Q: The target is a RING-type domain-containing protein from Bacteroidota, possibly just one domain of it.

Target sequence: MPKSVEILCPKCDWKPDGRAWWMCTCGHLWNTFETGGRCPACRKQWEETQCPNDGGGCGAISPHLDWYRGLDDWLIEELEQITILSPA

Starting nanobody, numbered sequentially rather than by an antibody scheme: QVQLQESGGGLVQAGGSLRLSCAASGRTSSIFNMGWFRKAPGKEREFVAAINLNDGSTYYADSVKGRFAFSRDNAKNTVYLQMNSLKPEDTAVYYCVAALLLYRGGREVLTSVYWGQGTQVTVSS

The two are predicted to dock like this:
């Protein structure tokens, strides 16, 4: 059964709504989940992401990767498919 | 948590001036950037001006350069936008924004911005 990845706050399950809630230290405002946490203006990779207070979220700070629910399961399934197709 | 209170909007004739204020309260010592965006009917929200509070650098959209000027009162955690030579196309709701620089485990945190409630600026011909 294929696994899927869903983006939501690890603490309160708030889901990103497509709007630009996050501002890089370089001043760029964007939707960080469109780029996996990388600022498109200065290319800084952000590893900690705050859930928006003003957008109905909880304000908690979590590792950016923790927002991707089911990512580990999806990756395990992809690796198992590669192993089946390419026996060592 | 940060709260932003805007003031200074109103109705003004073309060529006139207004000064917008934005007072921040709450966890204000962590604010690294404050700025203004505006939303006109039928248009997307647009960047107007910003200030980096650490080094004082200011930034302006091309449409307002030379007409708008940023200033601040650090003791009151307040920024100001002096709007001169106003045009009908400056008519919009102006929103103050603030961004915090926070750390977790020694790493910088990508914070969400805080928005004010907006203040209406109307420039008549």
């Amino acid at each position: 059964m294929p696994k899927s990845v869903e983006i939501l706050c690890p603490k309160c399950d708030w889901k990103p709504d497509g709007r630009a809630w996050w501002m890089c230290t370089c001043g760029h405002l964007w939707n960080t989940f469109e780029t996996g946490g990388r600022c498109p203006a200065c290319r800084k990779q952000w590893e900690e992401t705050q859930c928006p207070n003003d957008g109905g979220g909880c304000g908690a700070i979590s590792p950016h990767l923790d927002w991707y629910r089911g990512l580990d399961d999806w990756l395990i399934e992809e690796l198992e498919q590669i192993t089946i197709l390419s026996p060592a | 948590q940060v709260q932003l209170q805007e003031s200074g909007g109103g109705l003004v004739q073309a060529g006139g001036s207004l000064r917008l204020s934005c007072a921040a309260s709450g966890r204000t010592s962590s604010i690294f950037n404050m700025g203004w965006f505006r939303k006109a009917p039928g248009k997307e929200r647009e960047f107007v001006a910003a200030i980096n509070l650490n080094d004082g650098s200011t930034y302006y959209a091309d449409s307002v350069k030379g007409r708008f000027a940023f200033s601040r009162d650090n003791a009151k955690n307040t920024v100001y936008l002096q709007m001169n030579s106003l045009k009908p196309e400056d008519t919009a709701v102006y929103y103050c924004v603030a961004a915090l620089l926070l750390y977790r485990g020694g790493r910088e945190v990508l914070t969400s911005v805080y928005w004010g409630q907006g203040t209406q600026v109307t420039v008549s011909s």

A: The structures, and every verdict on whether a mutation helps, harms or preserves binding, are computed rather than measured.

Q: The starting design is our reference. Its Leu101, in CDR3, only grazes the target's Thr25. What does L101V do?

A: It underperforms in silico and is dropped. Val101 has no lasting contact with the target. So small a contact change explains little; valine's branching next to the backbone may suit the loop poorly.

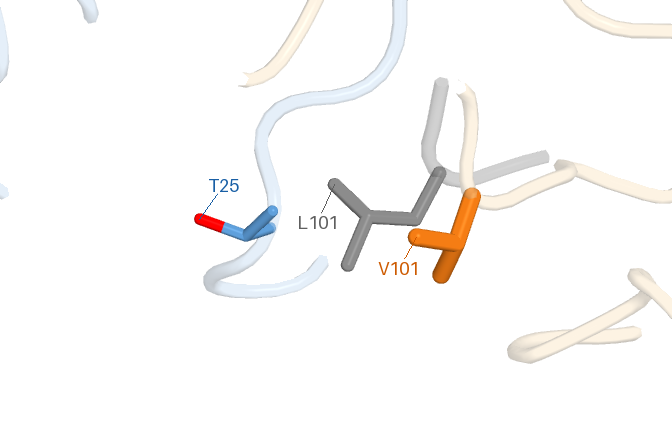
L101V beside the target's Thr25, with the old side chain in gray, the new one in orange and target residues in blue. Dashes in these pictures mark polar contacts in a single prediction; the text follows the consensus of the predictions, so the two can differ.

Q: Arg104 in CDR3 lies against the target's Glu48 and Ile61, forming a salt bridge with the glutamate. What about R104Y?

A: The variant underperforms the reference in silico, so arginine stays. Tyr104 only brushes those two residues, and the binder's Trp115 loses contact with the target's Leu29. A neutral ring probably cannot replace a positive charge beside Glu48.

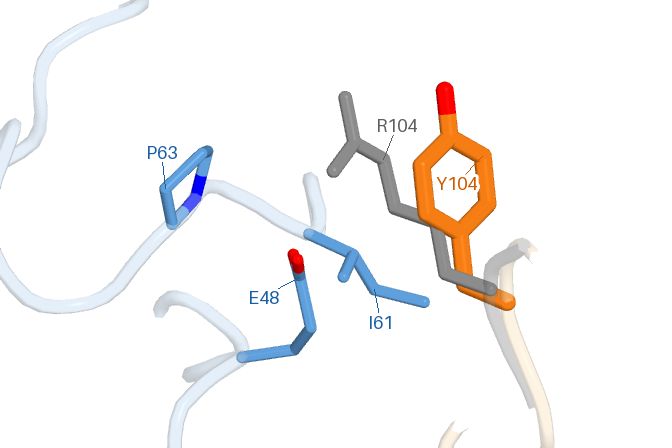
R104Y with the target's Glu48, Ile61 and Pro63.

Q: The next step is T111S. This CDR3 threonine shares a backbone hydrogen bond with the target's Met23. How does serine compare?

A: The two are about level in silico, and the reference stands. Ser111 keeps the bond, while the binder's Ser112 gains one to the target's Gln50. Threonine's methyl group seems dispensable for a contact made through the main chain.

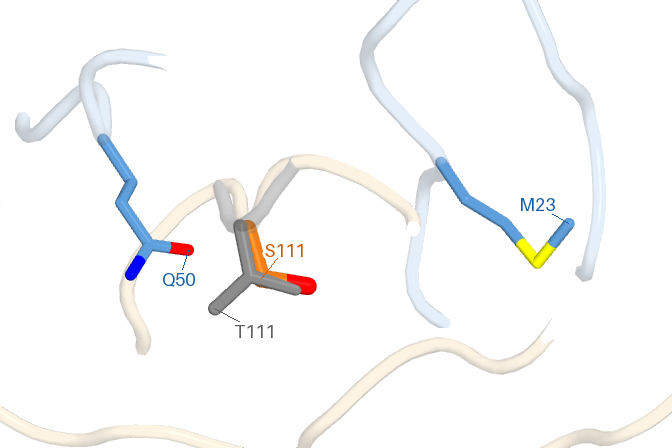
T111S with the target's Met23 and Gln50.

Q: Suppose that position gets T111D, together with A99H. Ala99, also in CDR3, rests against the target's Met23.

A: That pair underperforms by a wide margin in silico and is discarded. No reliable arrangement of the complex emerges, so new contacts cannot be described. Histidine may crowd Met23, or aspartate may disturb the backbone pairing, but this step cannot separate the two.

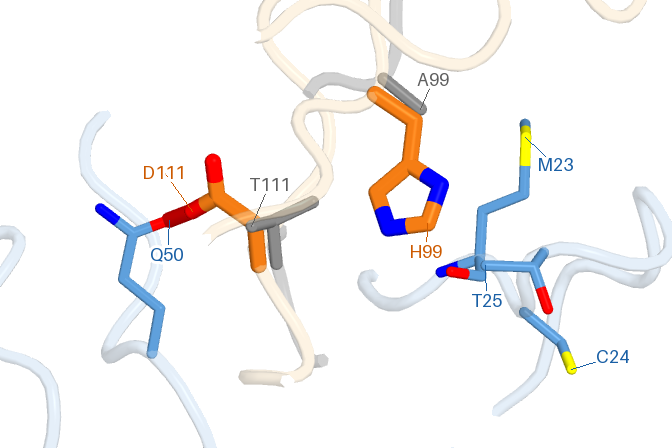
A99H and T111D with the target's Met23, Cys24, Thr25 and Gln50.

Q: In CDR3, Ser112 touches the target's Pro52 and hydrogen-bonds through its backbone to Gln50. What happens with S112Y?

A: It roughly matches the reference in silico and is not adopted. Tyr112 retains the bond and spreads across the target's Trp21, Gln50, Pro52, Asn53 and Asp54. However, the binder's Trp115 loses its backbone hydrogen bond to Asp54, which may offset the broader contact.

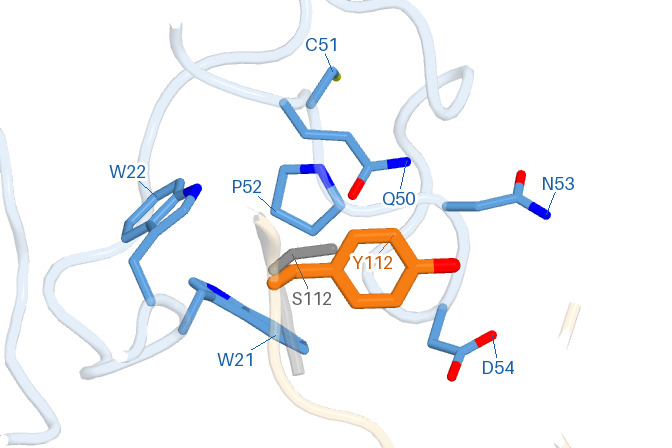
S112Y among target residues including Trp21, Gln50, Pro52, Asn53 and Asp54.

Q: Back to the binder's Ala99, against the target's Met23. How does A99W fare alone?

A: In silico it underperforms heavily, so alanine remains. Trp99 still meets Met23, but the binder's Phe32 loses contact with the target's Cys24. The large ring probably disturbs the fit of CDR1 nearby, and limited room would also fit the result for the histidine-containing pair.

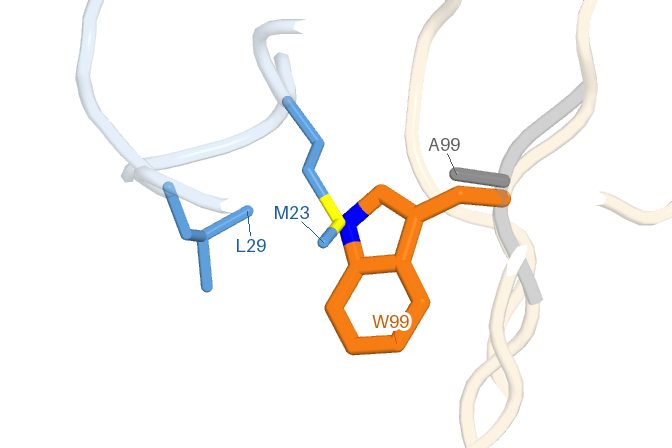
A99W with the target's Met23 and Leu29.

Q: What if the binder's Leu101, with its faint contact to the target's Thr25, is mutated through L101S?

A: The result is a near tie in silico, and leucine is retained. Like valine, Ser101 makes no persistent target contact. Losing the contact is therefore unlikely to explain the valine result, which may instead reflect the backbone shapes each residue allows.

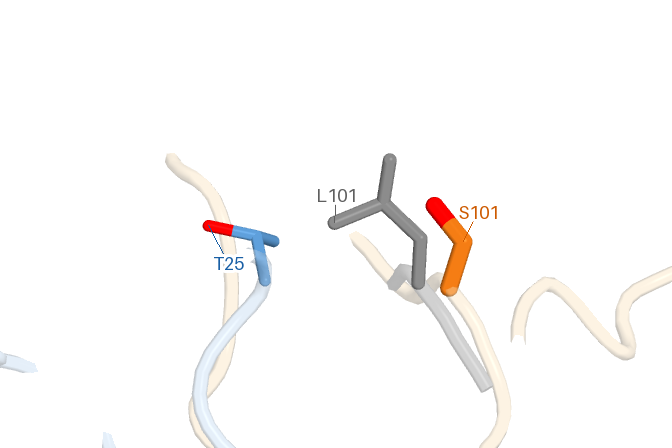
L101S near the target's Thr25.

Q: Now L101P at that site, combined with E108D. Glu108 in CDR3 forms a salt bridge with the target's Lys44 and leans on Trp46. What follows?

A: The combination greatly underperforms in silico, and neither mutation is kept. Pro101 has no stable target contact. Asp108 preserves the salt bridge and the Trp46 contact, but the binder's Arg107 loses its salt bridge to the target's Glu47. Rigid proline could reshape the loop, or the shorter acid could tug it out of place.

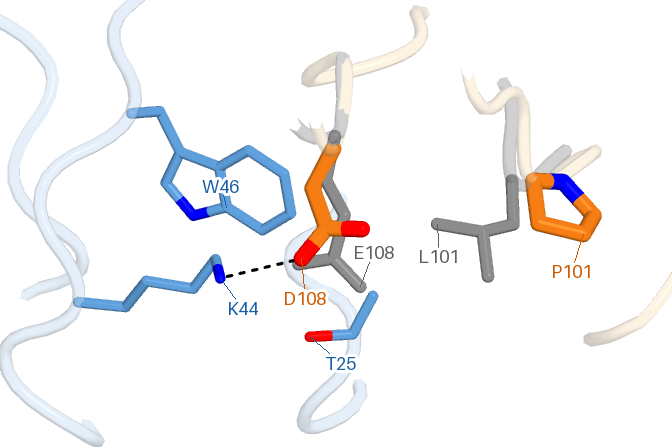
L101P and E108D with the target's Thr25, Lys44 and Trp46.

Q: This step pairs F32R with L110E. Phe32 in CDR1 covers the target's Met23, Cys24 and Thr25. Leu110 in CDR3 sits among the target's Trp22, Met23, Trp30, Thr32 and Trp46, its backbone hydrogen-bonded to those of Glu48 and Gln50. How do two charged residues do?

A: They outperform the starting design in silico, and this variant becomes the reference. Arg32 hydrogen-bonds to the backbone of Met23 and touches Thr25. Glu110 keeps the backbone pairing, lies against the target's Trp22, Thr32, Trp46 and Thr49, and hydrogen-bonds to Thr32, Thr49 and His64. Elsewhere, the binder's Asn33 and Asn52 gain hydrogen bonds to the backbone of the target's Thr25, and its Tyr59 now meets the target's Cys26.

The site around position 110 looks hydrophobic, yet it holds polar groups that leucine's side chain cannot bond with. Glutamate plausibly satisfies them while arginine secures exposed backbone, though neither mutation can be credited alone.

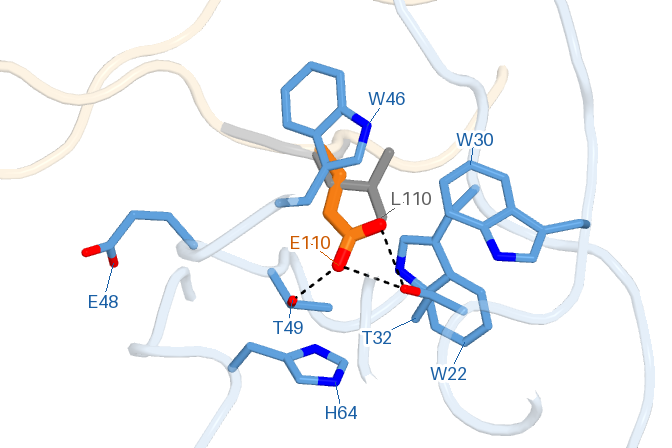
L110E among the target's Trp22, Trp30, Thr32, Trp46, Glu48, Thr49 and His64.

Q: In this new reference, Val97 at the base of CDR3 just reaches the target's Met23. What does V97W bring?

A: It underperforms sharply in silico and is set aside. Trp97 does settle against Met23, but the binder's Asn33 loses its own contact there, and both Asn33 and Asn52 lose their bonds to the target's Thr25 backbone. The added bulk seems to displace neighboring loops.

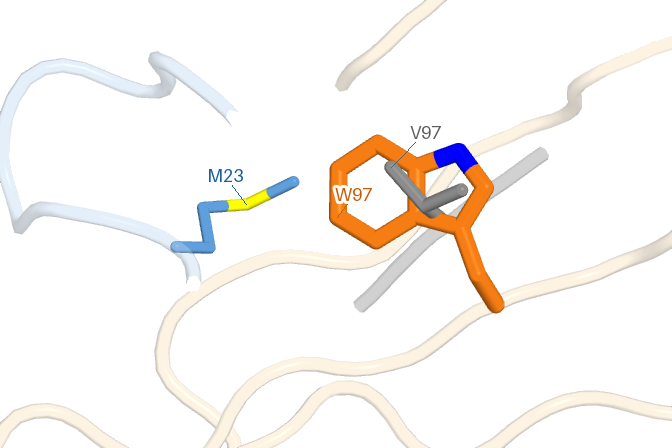
V97W beside the target's Met23.

Q: The binder's Glu110 hydrogen-bonds to the target's Thr32, Thr49 and His64. What comes of E110R?

A: Arginine underperforms severely in silico, so glutamate stays. The prediction cannot place the binder with any certainty. A longer, positive side chain probably fits poorly where glutamate can accept hydrogen bonds.

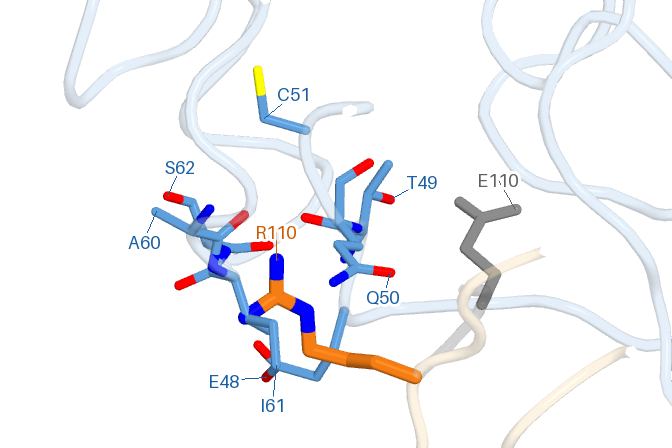
E110R laid onto the reference's pose, near target residues including Glu48, Thr49, Gln50 and Ile61.

Q: Next come Y59M and S112N together. Tyr59 in CDR2 touches the target's Cys26, while the binder's Ser112 meets the target's Pro52 and bonds to Gln50 through both backbone and side chain. How does the pair compare?

A: It performs about the same in silico, leaving the reference unchanged. Met59 still touches Cys26. Asn112 keeps the main-chain bond, bonds to Gln50's backbone and contacts Gln50 and Pro52. The binder's Arg107 also comes to rest against the target's Glu47. Both replacements appear to fill the old roles, although opposing effects could be cancelling.

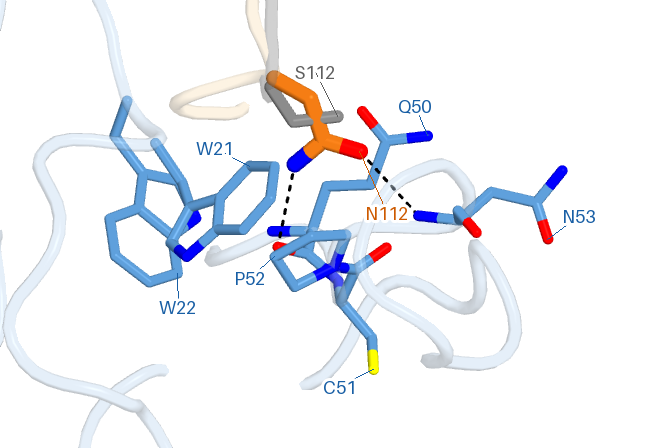
S112N with target residues including Trp21, Gln50, Pro52 and Asn53.

Q: What about N33Q with R104S? Asn33 in CDR1 contacts the target's Met23 and Thr25 and bonds to the latter's backbone. The binder's Arg104 now lies along the target's Glu48, Ile61 and Pro63, with its salt bridge intact.

A: Together they underperform in silico and are not carried forward. Gln33 reproduces asparagine's contacts, but Ser104 only touches Glu48, without a salt bridge. The binder's Tyr59 and Arg107 also stop resting against the target's Cys26 and Glu48, respectively. Losing arginine is the likelier cause, given R104Y, though glutamine may contribute.

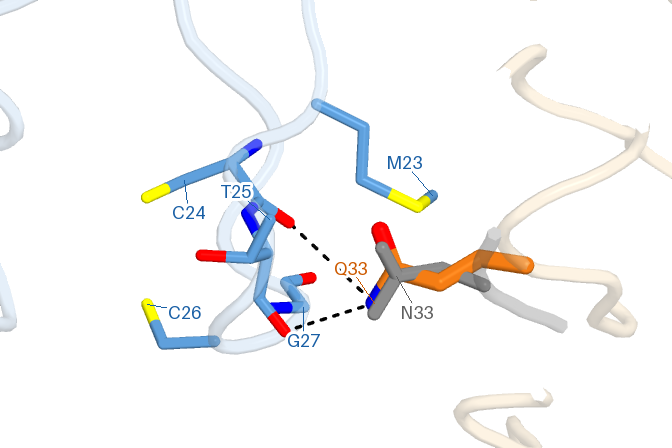
N33Q beside the target's stretch from Met23 to Gly27.

Q: Consider E110K, at the binder glutamate that bonds to the target's Thr32, Thr49 and His64. How does lysine fare?

A: It underperforms by a large margin in silico, and Glu110 is retained. As with arginine, no dependable binding geometry is predicted. Both results suggest that this site does not accommodate long, positively charged side chains.

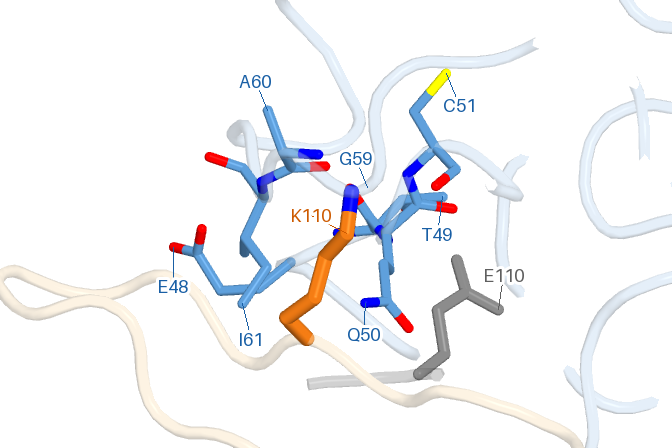
E110K laid onto the reference's pose, near target residues including Glu48, Thr49, Gln50 and Cys51.

Q: And N33S alone, where the binder's asparagine meets the target's Met23 and Thr25 and bonds to the Thr25 backbone?

A: Serine underperforms in silico, so the reference holds. Ser33 only skims both residues and lacks the hydrogen bond, although the binder's Arg107 gains contact with the target's Glu47. Serine is probably too short to span a gap that asparagine and glutamine both bridge.

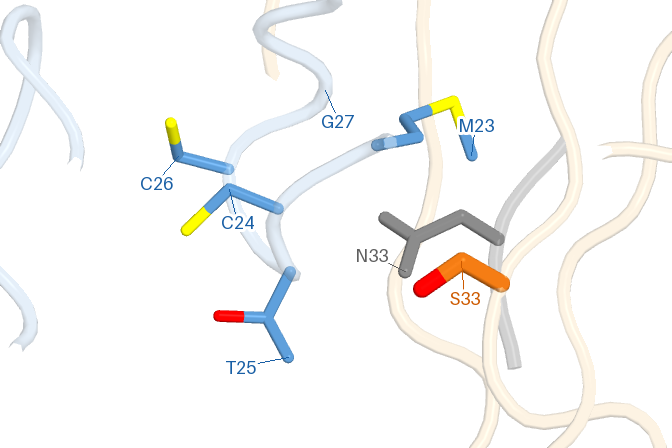
N33S with the target's Met23, Cys24, Thr25, Cys26 and Gly27.

Q: Tyr59 in CDR2 rests on the target's Cys26. What is the effect of Y59R?

A: This mutation outperforms in silico and joins the reference. Arg59 hydrogen-bonds to the backbone of Cys26, whereas tyrosine and methionine simply lie against that residue. A long hydrogen-bond donor likely makes better use of an exposed carbonyl in this target loop.

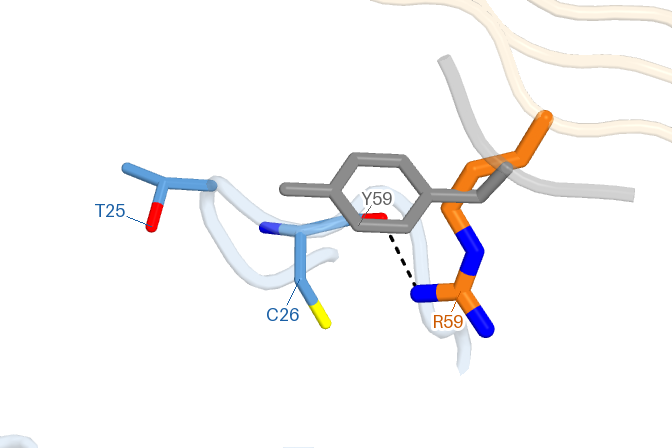
Y59R with the target's Thr25 and Cys26.

Q: Thr111 in CDR3 still pairs its backbone with that of the target's Met23. How does T111N do?

A: In silico it underperforms the new reference substantially, and threonine stays. Asn111 keeps the backbone bond, so the contacts do not explain the drop. Since serine is tolerated and the aspartate-containing pair is not, one possibility is that asparagine and aspartate disfavor the extended backbone shape used here.

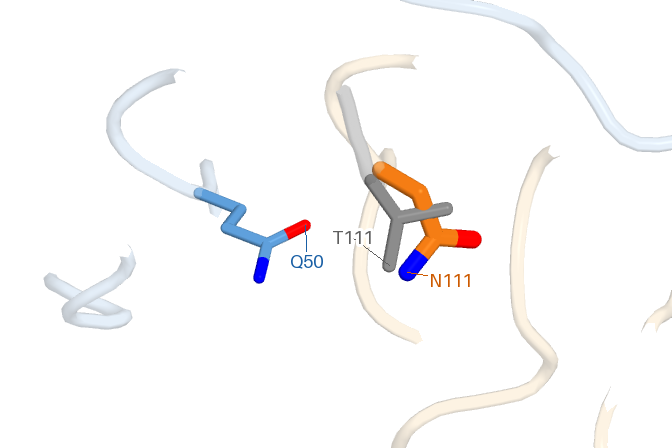
T111N near the target's Gln50.

Q: Which design comes out best overall?

A: The one carrying F32R, Y59R and L110E. It outperforms the starting nanobody in silico, and its interface is predicted with confidence.

Its sequence: QVQLQESGGGLVQAGGSLRLSCAASGRTSSIRNMGWFRKAPGKEREFVAAINLNDGSTRYADSVKGRFAFSRDNAKNTVYLQMNSLKPEDTAVYYCVAALLLYRGGREVETSVYWGQGTQVTVSS

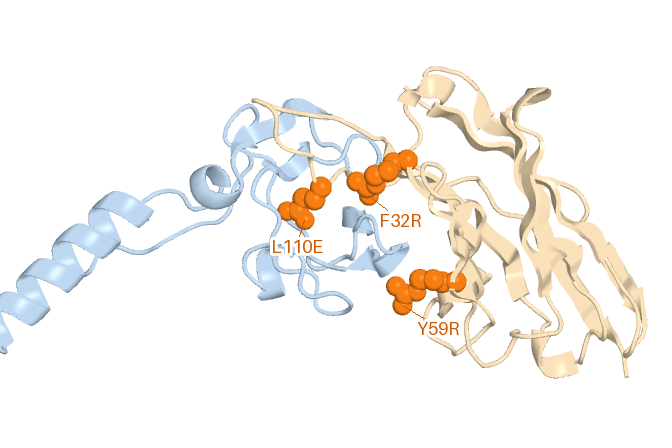
The whole final complex, with the target in pale blue, the binder in pale orange and the side chains changed by F32R, Y59R and L110E as orange spheres.

Q: What does this target want from a binder?

A: The predictions favor a CDR3 that pairs with the target's strands, using the backbone of binder positions 110, 111 and 113 against the target's Glu48, Gln50, Met23 and Trp21. Within that stretch, they favor glutamate at 110, facing the target's Thr32, Thr49 and His64, and threonine or serine at 111. Nearby, the binder's Arg104 and Arg107 complement the target's acidic Glu47 and Glu48, while framework residues Phe37 and Trp115 cover the target's Leu29.

Along the target's Met23 to Cys26, the predictions favor side chains that can reach the backbone and donate hydrogen bonds: the binder's Arg32, Asn33, Asn52 and Arg59. The gain from Arg59 is seen on its own, whereas Arg32 is only assessed together with Glu110.

In the binder, the predictions argue against bulk at 97 and 99, positive charge at 110, asparagine at 111, shortening Asn33 and replacing Arg104. Position 101 accepts serine but not valine, and proline there is suspect, as is aspartate at 111, though each appears only in a pair. Position 112 tolerates larger residues without a clear gain, so more contact alone does not ensure stronger predicted binding.